User: How does a nanobody grip a stretch of strands and loops where oily side chains lie among polar ones that give up water only at a cost? The target is ribosomal protein L21 from Candidatus Legionella polyplacis.

Target sequence: MNAVILLGGKQYSIKIGDLLIVELLSVKIKKELNIKDVLLIFDNNKCLIGNPFVQNSFVKIKILEHLKHDKITVLKFKRRKHYIKRFGHRQCCTKIQVLDINYNNS

Starting nanobody: QVQLAESGGGLVQAGGSLRLSCAASGRTFDPVALGWFRQAPGKERDFVAGIVFVGGEIYYADSVKGRFTITRDNYKNTLYLQMDSLKPEDTAVYYCKGLFFNLRTGRPPAVWGQGTLVTVSS

The predicted pose of the binder on its target:
């Protein structure tokens, strides 16, 4: 069983048990959330396509940790000659686990 | 607004082949998924095959695995369904369905095509 969710303006293709890095979520570590912005579910020859979201569905996730990506160091040899400059750049993100994909089985 | 147009349907003998096309037109900048569904007379619309654009995964219903193949031409914005080893039970109206981003709202609209009839005679 697979789903596509919209989370923080980005799409993620997920399965139950998946570990993902997503854009930062303002939610406490160890909290569980139900994501209702489910675009698509594929299950056992069923493909539920949302308009735009699949009604009566959710993906349950658990917030595992909030991370900063490693700083990106850009080595820039001087202004075209002998120049080294380091640039630091950190992006905040959230590690999550997919616990469940639930939809109405009719 | 996005529009889908199916083509390639027709009458074919059992064991034969057809190729369906689903051409997308309009603003289709960030597609989410494209897929084929079919509706036999007196039955509900069933999933046949589809592609999810994030990750590029392709899905087939068990009834068509090994006989039907999805391919995509990104240059032409067209999804193809190659149907081989056709059976009378494959007779249906085949619909293309897609999810695309709406540039104004950032939410994807769901769109159906008009359908193309496939008839497989025994």
């Amino acid at each position: 069983m697979n789903a596509v969710i919209l989370l923080g303006g980005k799409q993620y293709s997920i399965k139950i048990g998946d570990l993902l890095i997503v854009e930062l979520l303002s939610v406490k570590i160890k909290k569980e959330l139900n994501i209702k912005d489910v675009l698509l579910i594929f299950d056992n020859n069923k493909c539920l396509i949302g308009n735009p979201f699949v009604q009566n569905s959710f993906v349950k996730i658990k917030i595992l940790e909030h991370l900063k990506h490693d700083k990106i160091t850009v080595l820039k040899f001087k202004r075209r000659k002998h120049y080294i400059k380091r640039f630091g750049h950190r992006q905040c993100c959230t590690k999550i686990q997919v616990l469940d994909i639930n939809y109405n089985n009719s | 607004q996005v529009q889908l147009a199916e083509s390639g349907g027709g009458l074919v003998q059992a064991g034969g082949s057809l190729r369906l096309s689903c051409a997308a037109s309009g603003r289709t900048f960030d597609p989410v998924a494209l897929g084929w569904f079919r509706q036999a007379p007196g039955k509900e619309r069933d999933f046949v095959a589809g592609i999810v654009f994030v990750g590029g995964e392709i899905y087939y219903a068990d009834s068509v695995k090994g006989r039907f193949t999805i391919t995509r031409d990104n240059y032409k914005n067209t999804l193809y369904l190659q149907m081989d080893s056709l059976k009378p039970e494959d007779t249906a109206v085949y619909y293309c369905k897609g999810l695309f981003f709406n540039l104004r709202t950032g939410r994807p609209p769901a769109v159906w095509g008009q359908g193309t009839l496939v008839t497989v005679s025994s």

Reply: It needs to cover the oily surface without crowding it or stranding polar groups. All structures and binding effects here come from computation, not measurement. Numbering runs sequentially along each chain, with no antibody scheme. Edits are always on the nanobody, and each mutant is compared with the template, the best design so far.

User: What about isoleucine in place of Val54, which rests on target Gln11 from the CDR2 loop?

Reply: Predicted affinity is essentially unchanged. The extra carbon finds no partner beyond Gln11, and valine stays.

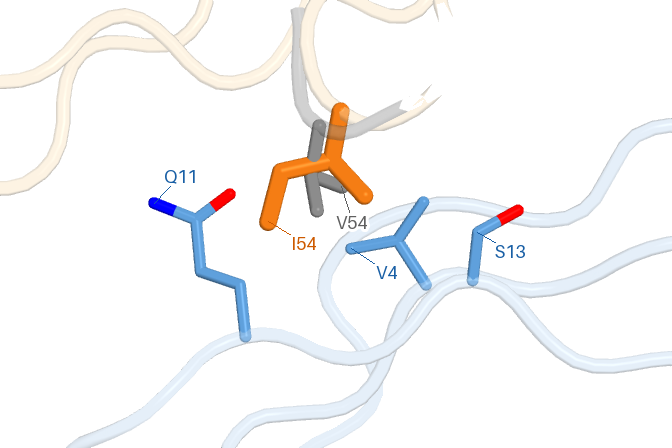
Isoleucine in place of Val54 near target Val4, Gln11 and Ser13, with the old side chain gray, the new one orange and the target's residues blue. In every panel, a dashed line is a polar contact in that particular model; only those that persist from model to model count as bonds in the text.

User: Val52, also in CDR2, touches target Val4. And phenylalanine in place of Val52?

Reply: Predicted binding is far weaker. No reliable bound structure emerges, so it is only an inference that the ring is too bulky. Valine stays.

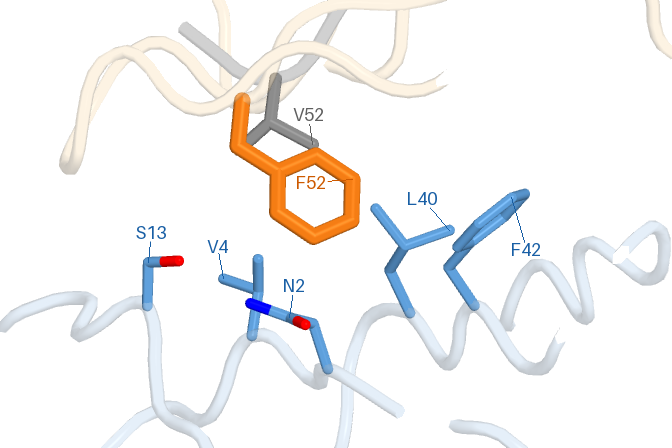
Phenylalanine in place of Val52, near target Val4, Leu40 and Phe42.

User: What does glutamate in place of Phe101 do? That CDR3 ring lies against target Gln11.

Reply: Predicted affinity decreases, so the ring stays. The mutant's placement is uncertain, but a carboxylate may be a poor substitute for a broad packing surface.

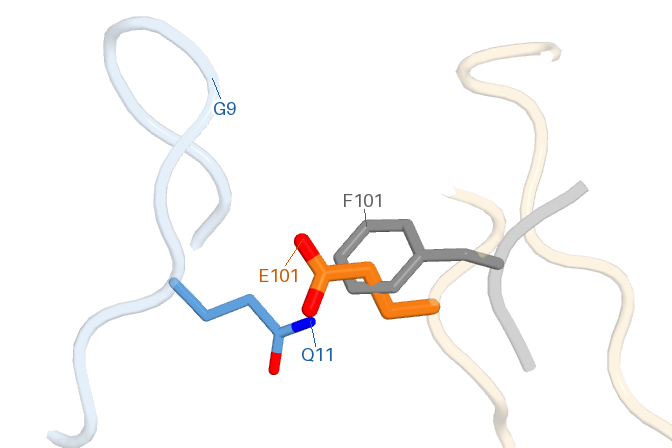
Glutamate in place of Phe101, near target Gly9 and Gln11.

User: In CDR1, Val32 touches target Gln11 and Leu39. How about leucine in place of Val32?

Reply: The predicted effect is negative, with no dependable docking. Leucine branches farther from the backbone, which may fit badly here. Valine remains.

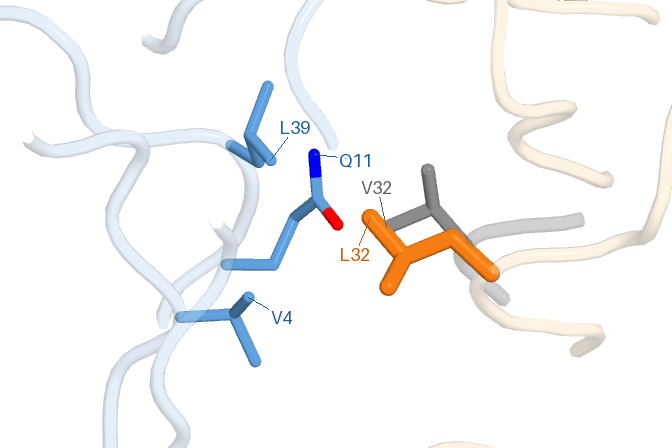
Leucine in place of Val32, near target Val4, Gln11 and Leu39.

User: And threonine in place of Val32, against those same two residues?

Reply: Predicted binding weakens, and valine remains. Threonine hydrogen-bonds to target Gln11 but lets go of Leu39, while nanobody Glu57 loses its bond to target Ser13. The new polar contact apparently cannot cover those losses.

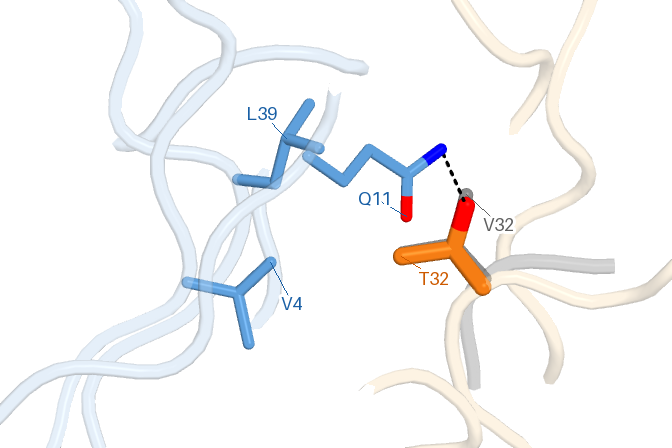
Threonine in place of Val32, near target Val4, Gln11 and Leu39.

User: Pro109 in CDR3 has no lasting target contact. What about glutamate in place of Pro109?

Reply: Predicted affinity increases, and this becomes the template. Glutamate only grazes target Pro52, but nanobody Leu99 now meets Pro52 and nanobody Pro108 meets target Phe53. Removing a rigid proline may let the loop resettle. There are losses too: nanobody Val32, Val52 and Glu57 part from target Leu39, Val4 and Ser13, respectively.

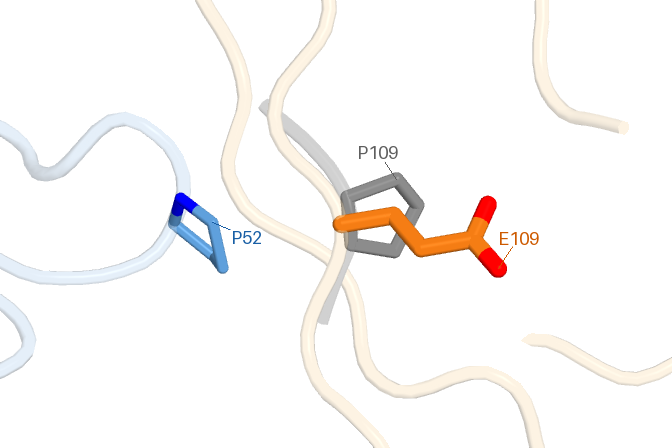
Glutamate in place of Pro109, beside target Pro52.

User: Val32 now touches only target Gln11. What happens with isoleucine in place of Val32?

Reply: Predicted binding is stronger, and the edit is carried forward. Isoleucine reaches target Leu39 as well, and nanobody Val52 regains target Val4, though Glu57 loses a bond to target Asn2. Unlike leucine, isoleucine adds length while keeping valine's branch near the backbone, which probably suits this spot.

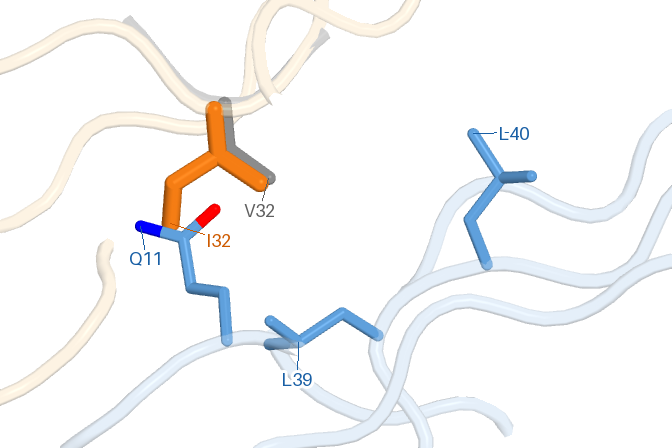
Isoleucine in place of Val32, near target Gln11, Leu39 and Leu40.

User: Suppose threonine in place of Ile32 comes with phenylalanine in place of Leu99. Ile32 touches target Gln11 and Leu39, and CDR3's Leu99 touches target Leu39, Ile49 and Pro52.

Reply: Predicted affinity decreases sharply, and the template stands. There is no trustworthy structure. Threonine's earlier result makes it a suspect and the ring may crowd, but their shares cannot be separated.

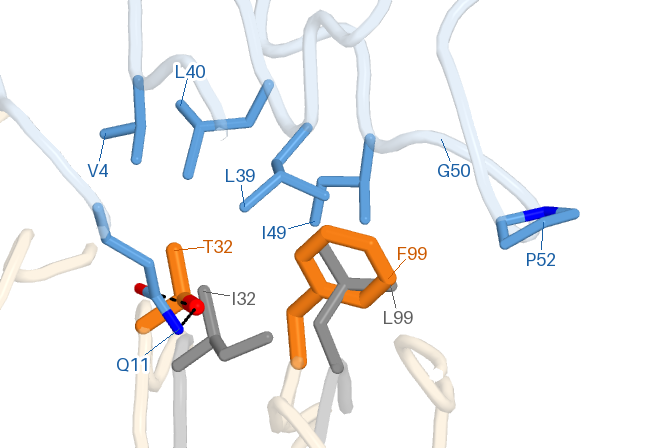
Threonine in place of Ile32 and phenylalanine in place of Leu99, near target Gln11, Leu39, Ile49 and Pro52.

User: CDR2's Tyr59 lies against target Asn2 and Phe42, and hydrogen-bonds to Asn2. What about glutamate in place of Tyr59?

Reply: The predicted effect is negative, so tyrosine stays. Glutamate keeps target Phe42 and bonds to the backbone of Asn45, but leaves Asn2. Nanobody Phe47 also loses Phe42. Several new hydrogen bonds seem not to repay the lost aromatic packing.

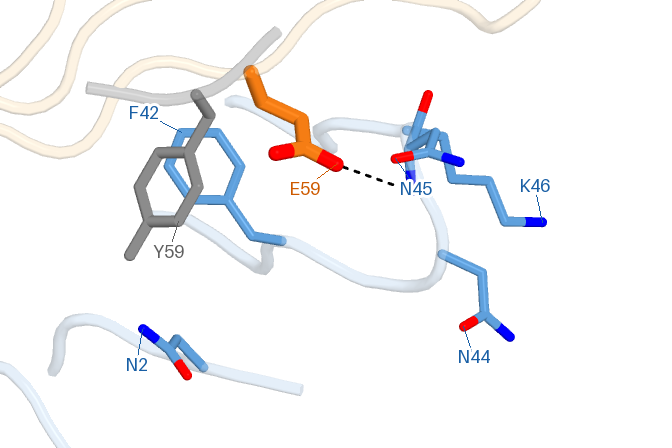
Glutamate in place of Tyr59, near target Asn2, Phe42 and Asn45.

User: Lys97 in CDR3 leans on target Ile49 and hydrogen-bonds to Asn51 and the backbone of Ile49 and Gly50. And asparagine in place of Lys97?

Reply: Predicted binding is weaker, and lysine is kept. Asparagine merely brushes target Ile49, and is probably too short either to cover it or to make those bonds.

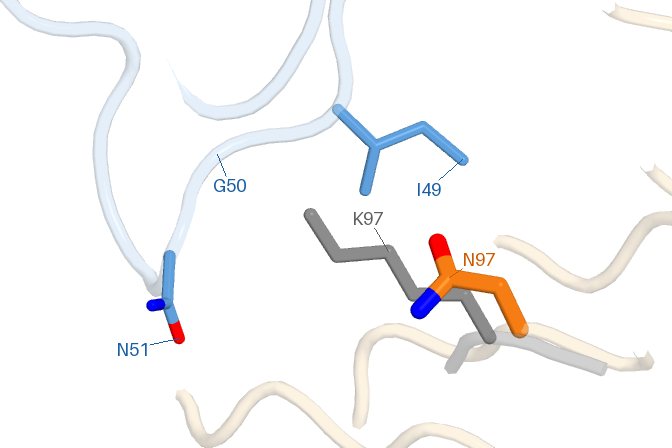
Asparagine in place of Lys97, near target Ile49, Gly50 and Asn51.

User: How does asparagine in place of Tyr59 fare, given the tyrosine's contacts with target Asn2 and Phe42?

Reply: Predicted affinity decreases, and tyrosine stays. Asparagine touches only Phe42. Nanobody Glu57 takes over the bond to Asn2, which suggests the ring's surface is what is missed.

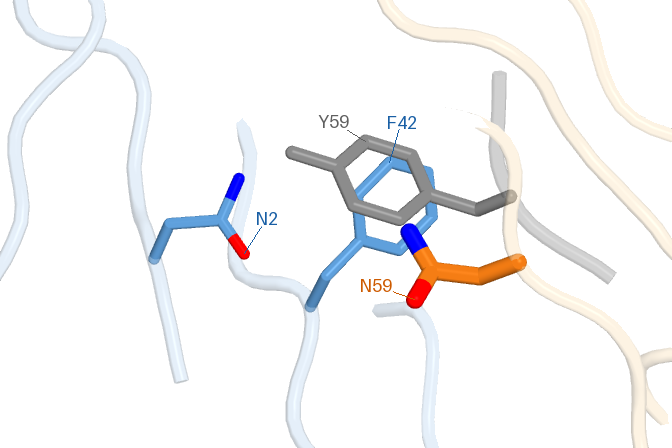
Asparagine in place of Tyr59, near target Asn2 and Phe42.

User: What about glutamine in place of that Tyr59, plus valine in place of Pro108? This CDR3 proline touches target Leu6, Leu39, Pro52 and Phe53.

Reply: Together they weaken predicted binding, and neither is kept. Glutamine loses target Asn2, and valine loses Leu6 and Phe53. Either loss could be responsible.

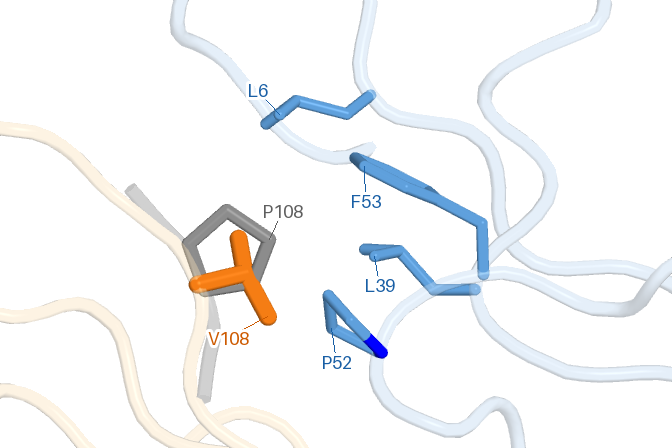
Valine in place of Pro108, near target Leu6, Leu39, Pro52 and Phe53.

User: And valine in place of Leu99, which sits against target Leu39, Ile49 and Pro52?

Reply: The predicted effect is negative, so leucine stays. Valine only skims those residues and Gly50, presumably falling short of the oily patch.

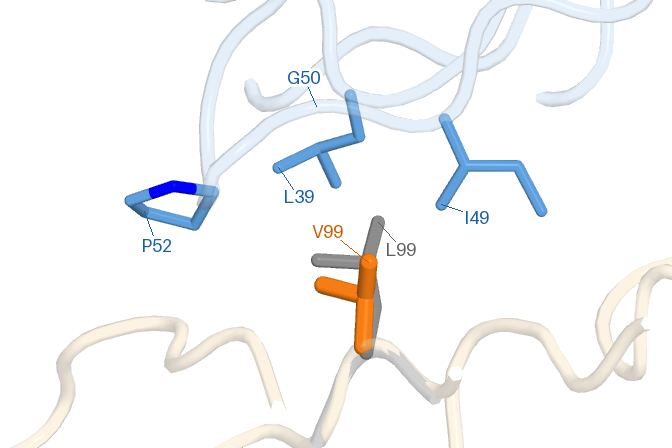
Valine in place of Leu99, near target Leu39, Ile49, Gly50 and Pro52.

User: Take isoleucine in place of that Leu99, with isoleucine in place of Val52, which now touches target Val4 and Leu40.

Reply: Predicted affinity decreases, and the template holds. Ile52 keeps the same partners, while Ile99 loses target Pro52. Nanobody Glu57 gains a salt bridge to target Lys15. Poorer shape matching is plausible, but neither edit is isolated.

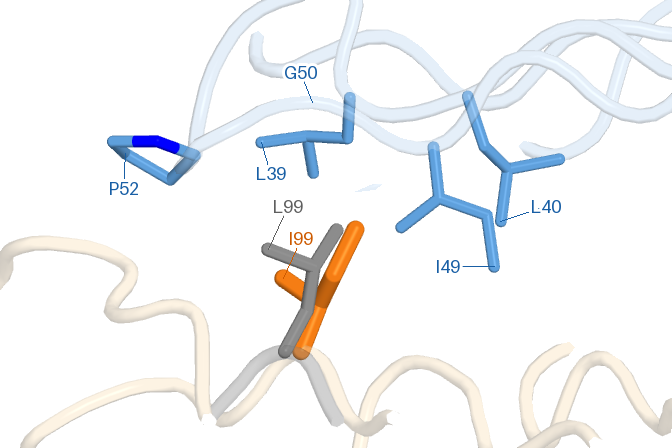
Isoleucine in place of Leu99, near target Leu39, Leu40, Ile49 and Pro52.

User: What about glycine in place of Thr28, with tryptophan in place of Lys97? Thr28, in CDR1, has no steady contact, while Lys97 holds target Ile49, Gly50 and Asn51.

Reply: Predicted binding is stronger, and both edits enter the template. Tryptophan gives up lysine's hydrogen bonds to spread over target Leu40, Cys47 and Ile49. Nanobody Phe37, Leu99 and Trp112 gain contacts with that patch, though Leu99 leaves target Pro52 and Tyr59 loses its bond to target Asn2. Burying oily surface is a likely reason. Gly28 has no steady contact either, but an indirect contribution cannot be excluded.

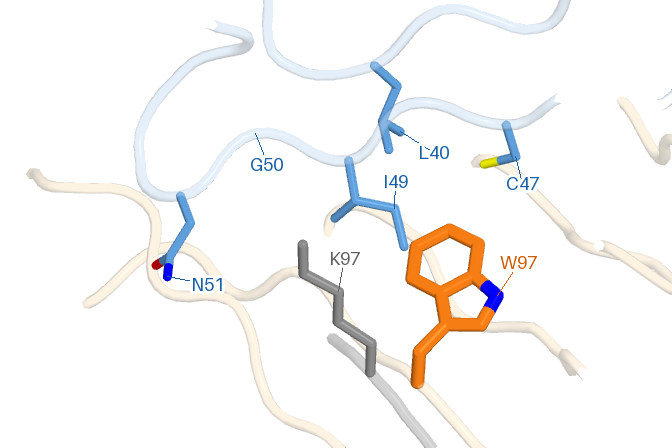
Tryptophan in place of Lys97, near target Leu40, Cys47, Ile49, Gly50 and Asn51.

User: Gly55 in CDR2 makes no regular contact. What does aspartate in place of Gly55 do?

Reply: The predicted effect is positive, giving a new template. Aspartate rests against target Ser13 and hydrogen-bonds to it, and nanobody Phe47 gains target Lys46. A short carboxylate likely suits the serine hydroxyl, and it replaces no packing side chain.

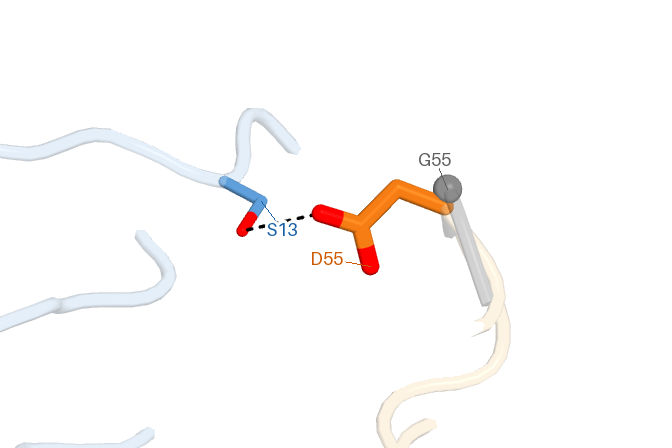
Aspartate in place of Gly55, beside target Ser13.

User: On this template, what about isoleucine in place of Val54, still on target Gln11?

Reply: Predicted affinity holds about level, so valine stays. Isoleucine adds target Tyr12 and Ser13, but nanobody Asp55 stops packing against Ser13, so the changes may cancel.

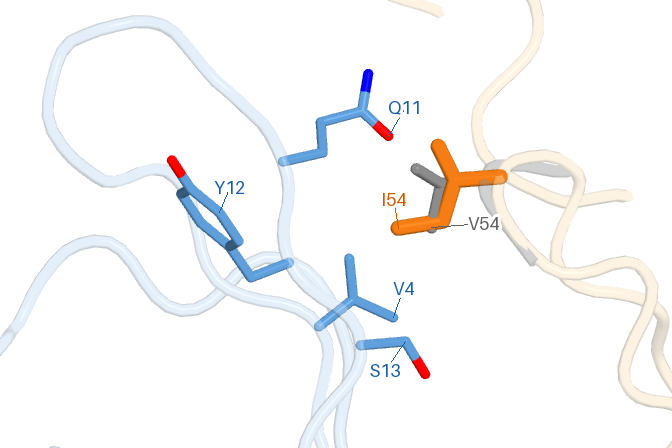
Isoleucine in place of Val54, near target Gln11, Tyr12 and Ser13.

User: And arginine in place of Gly106, a CDR3 residue without a steady contact?

Reply: The predicted effect is neutral. Arginine finds no lasting partner either, and glycine stays.

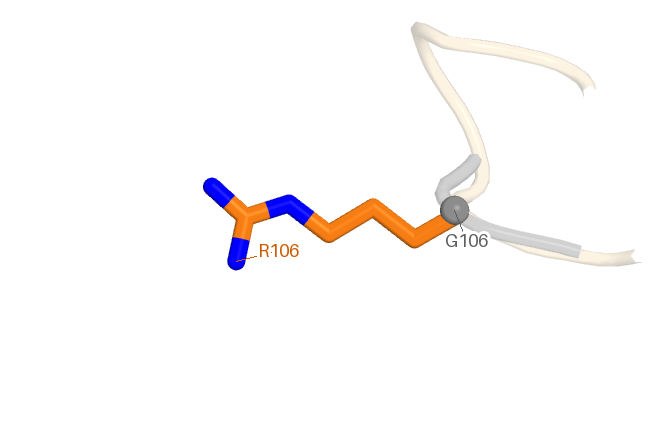
Arginine in place of Gly106, with no target residue close enough to draw.

User: Which design is best overall?

Reply: The current template, carrying Gly28, Ile32, Asp55, Trp97 and Glu109. Its predicted binding is far stronger than the starting nanobody's, and its interface is modelled with confidence.

Final sequence: QVQLAESGGGLVQAGGSLRLSCAASGRGFDPIALGWFRQAPGKERDFVAGIVFVDGEIYYADSVKGRFTITRDNYKNTLYLQMDSLKPEDTAVYYCWGLFFNLRTGRPEAVWGQGTLVTVSS

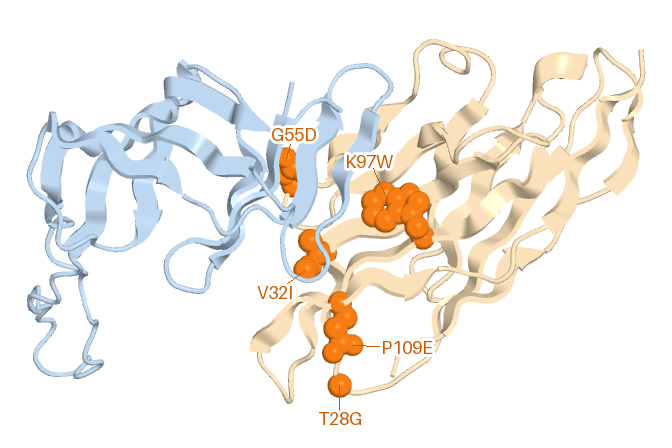
The whole final complex, with the target pale blue, the nanobody pale orange and side chains that differ from the start as orange spheres.

User: What does this target want from a binder?

Reply: The predictions favor well-fitted hydrophobic cover for target Leu39, Leu40, Cys47 and Ile49. The nanobody supplies it with a large ring at 97, leucine at 99 and isoleucine at 32, supported by framework Phe37, Phe47 and Trp112. Nanobody Tyr59 covers target Asn2 and Phe42, a compact Val52 meets target Val4, and Pro108 lies on target Pro52 and Phe53. Among polar choices, the predictions favor aspartate at nanobody position 55, facing target Ser13, and glutamate over proline at 109, perhaps for loop shape.

They disfavor a bulky ring at nanobody position 52, leucine or threonine at 32, shorter side chains at 97 or 99, and polar replacements for the rings at 59 and 101. A new hydrogen bond looks useful when it adds to the packing, and much less so when packing is sacrificed for it.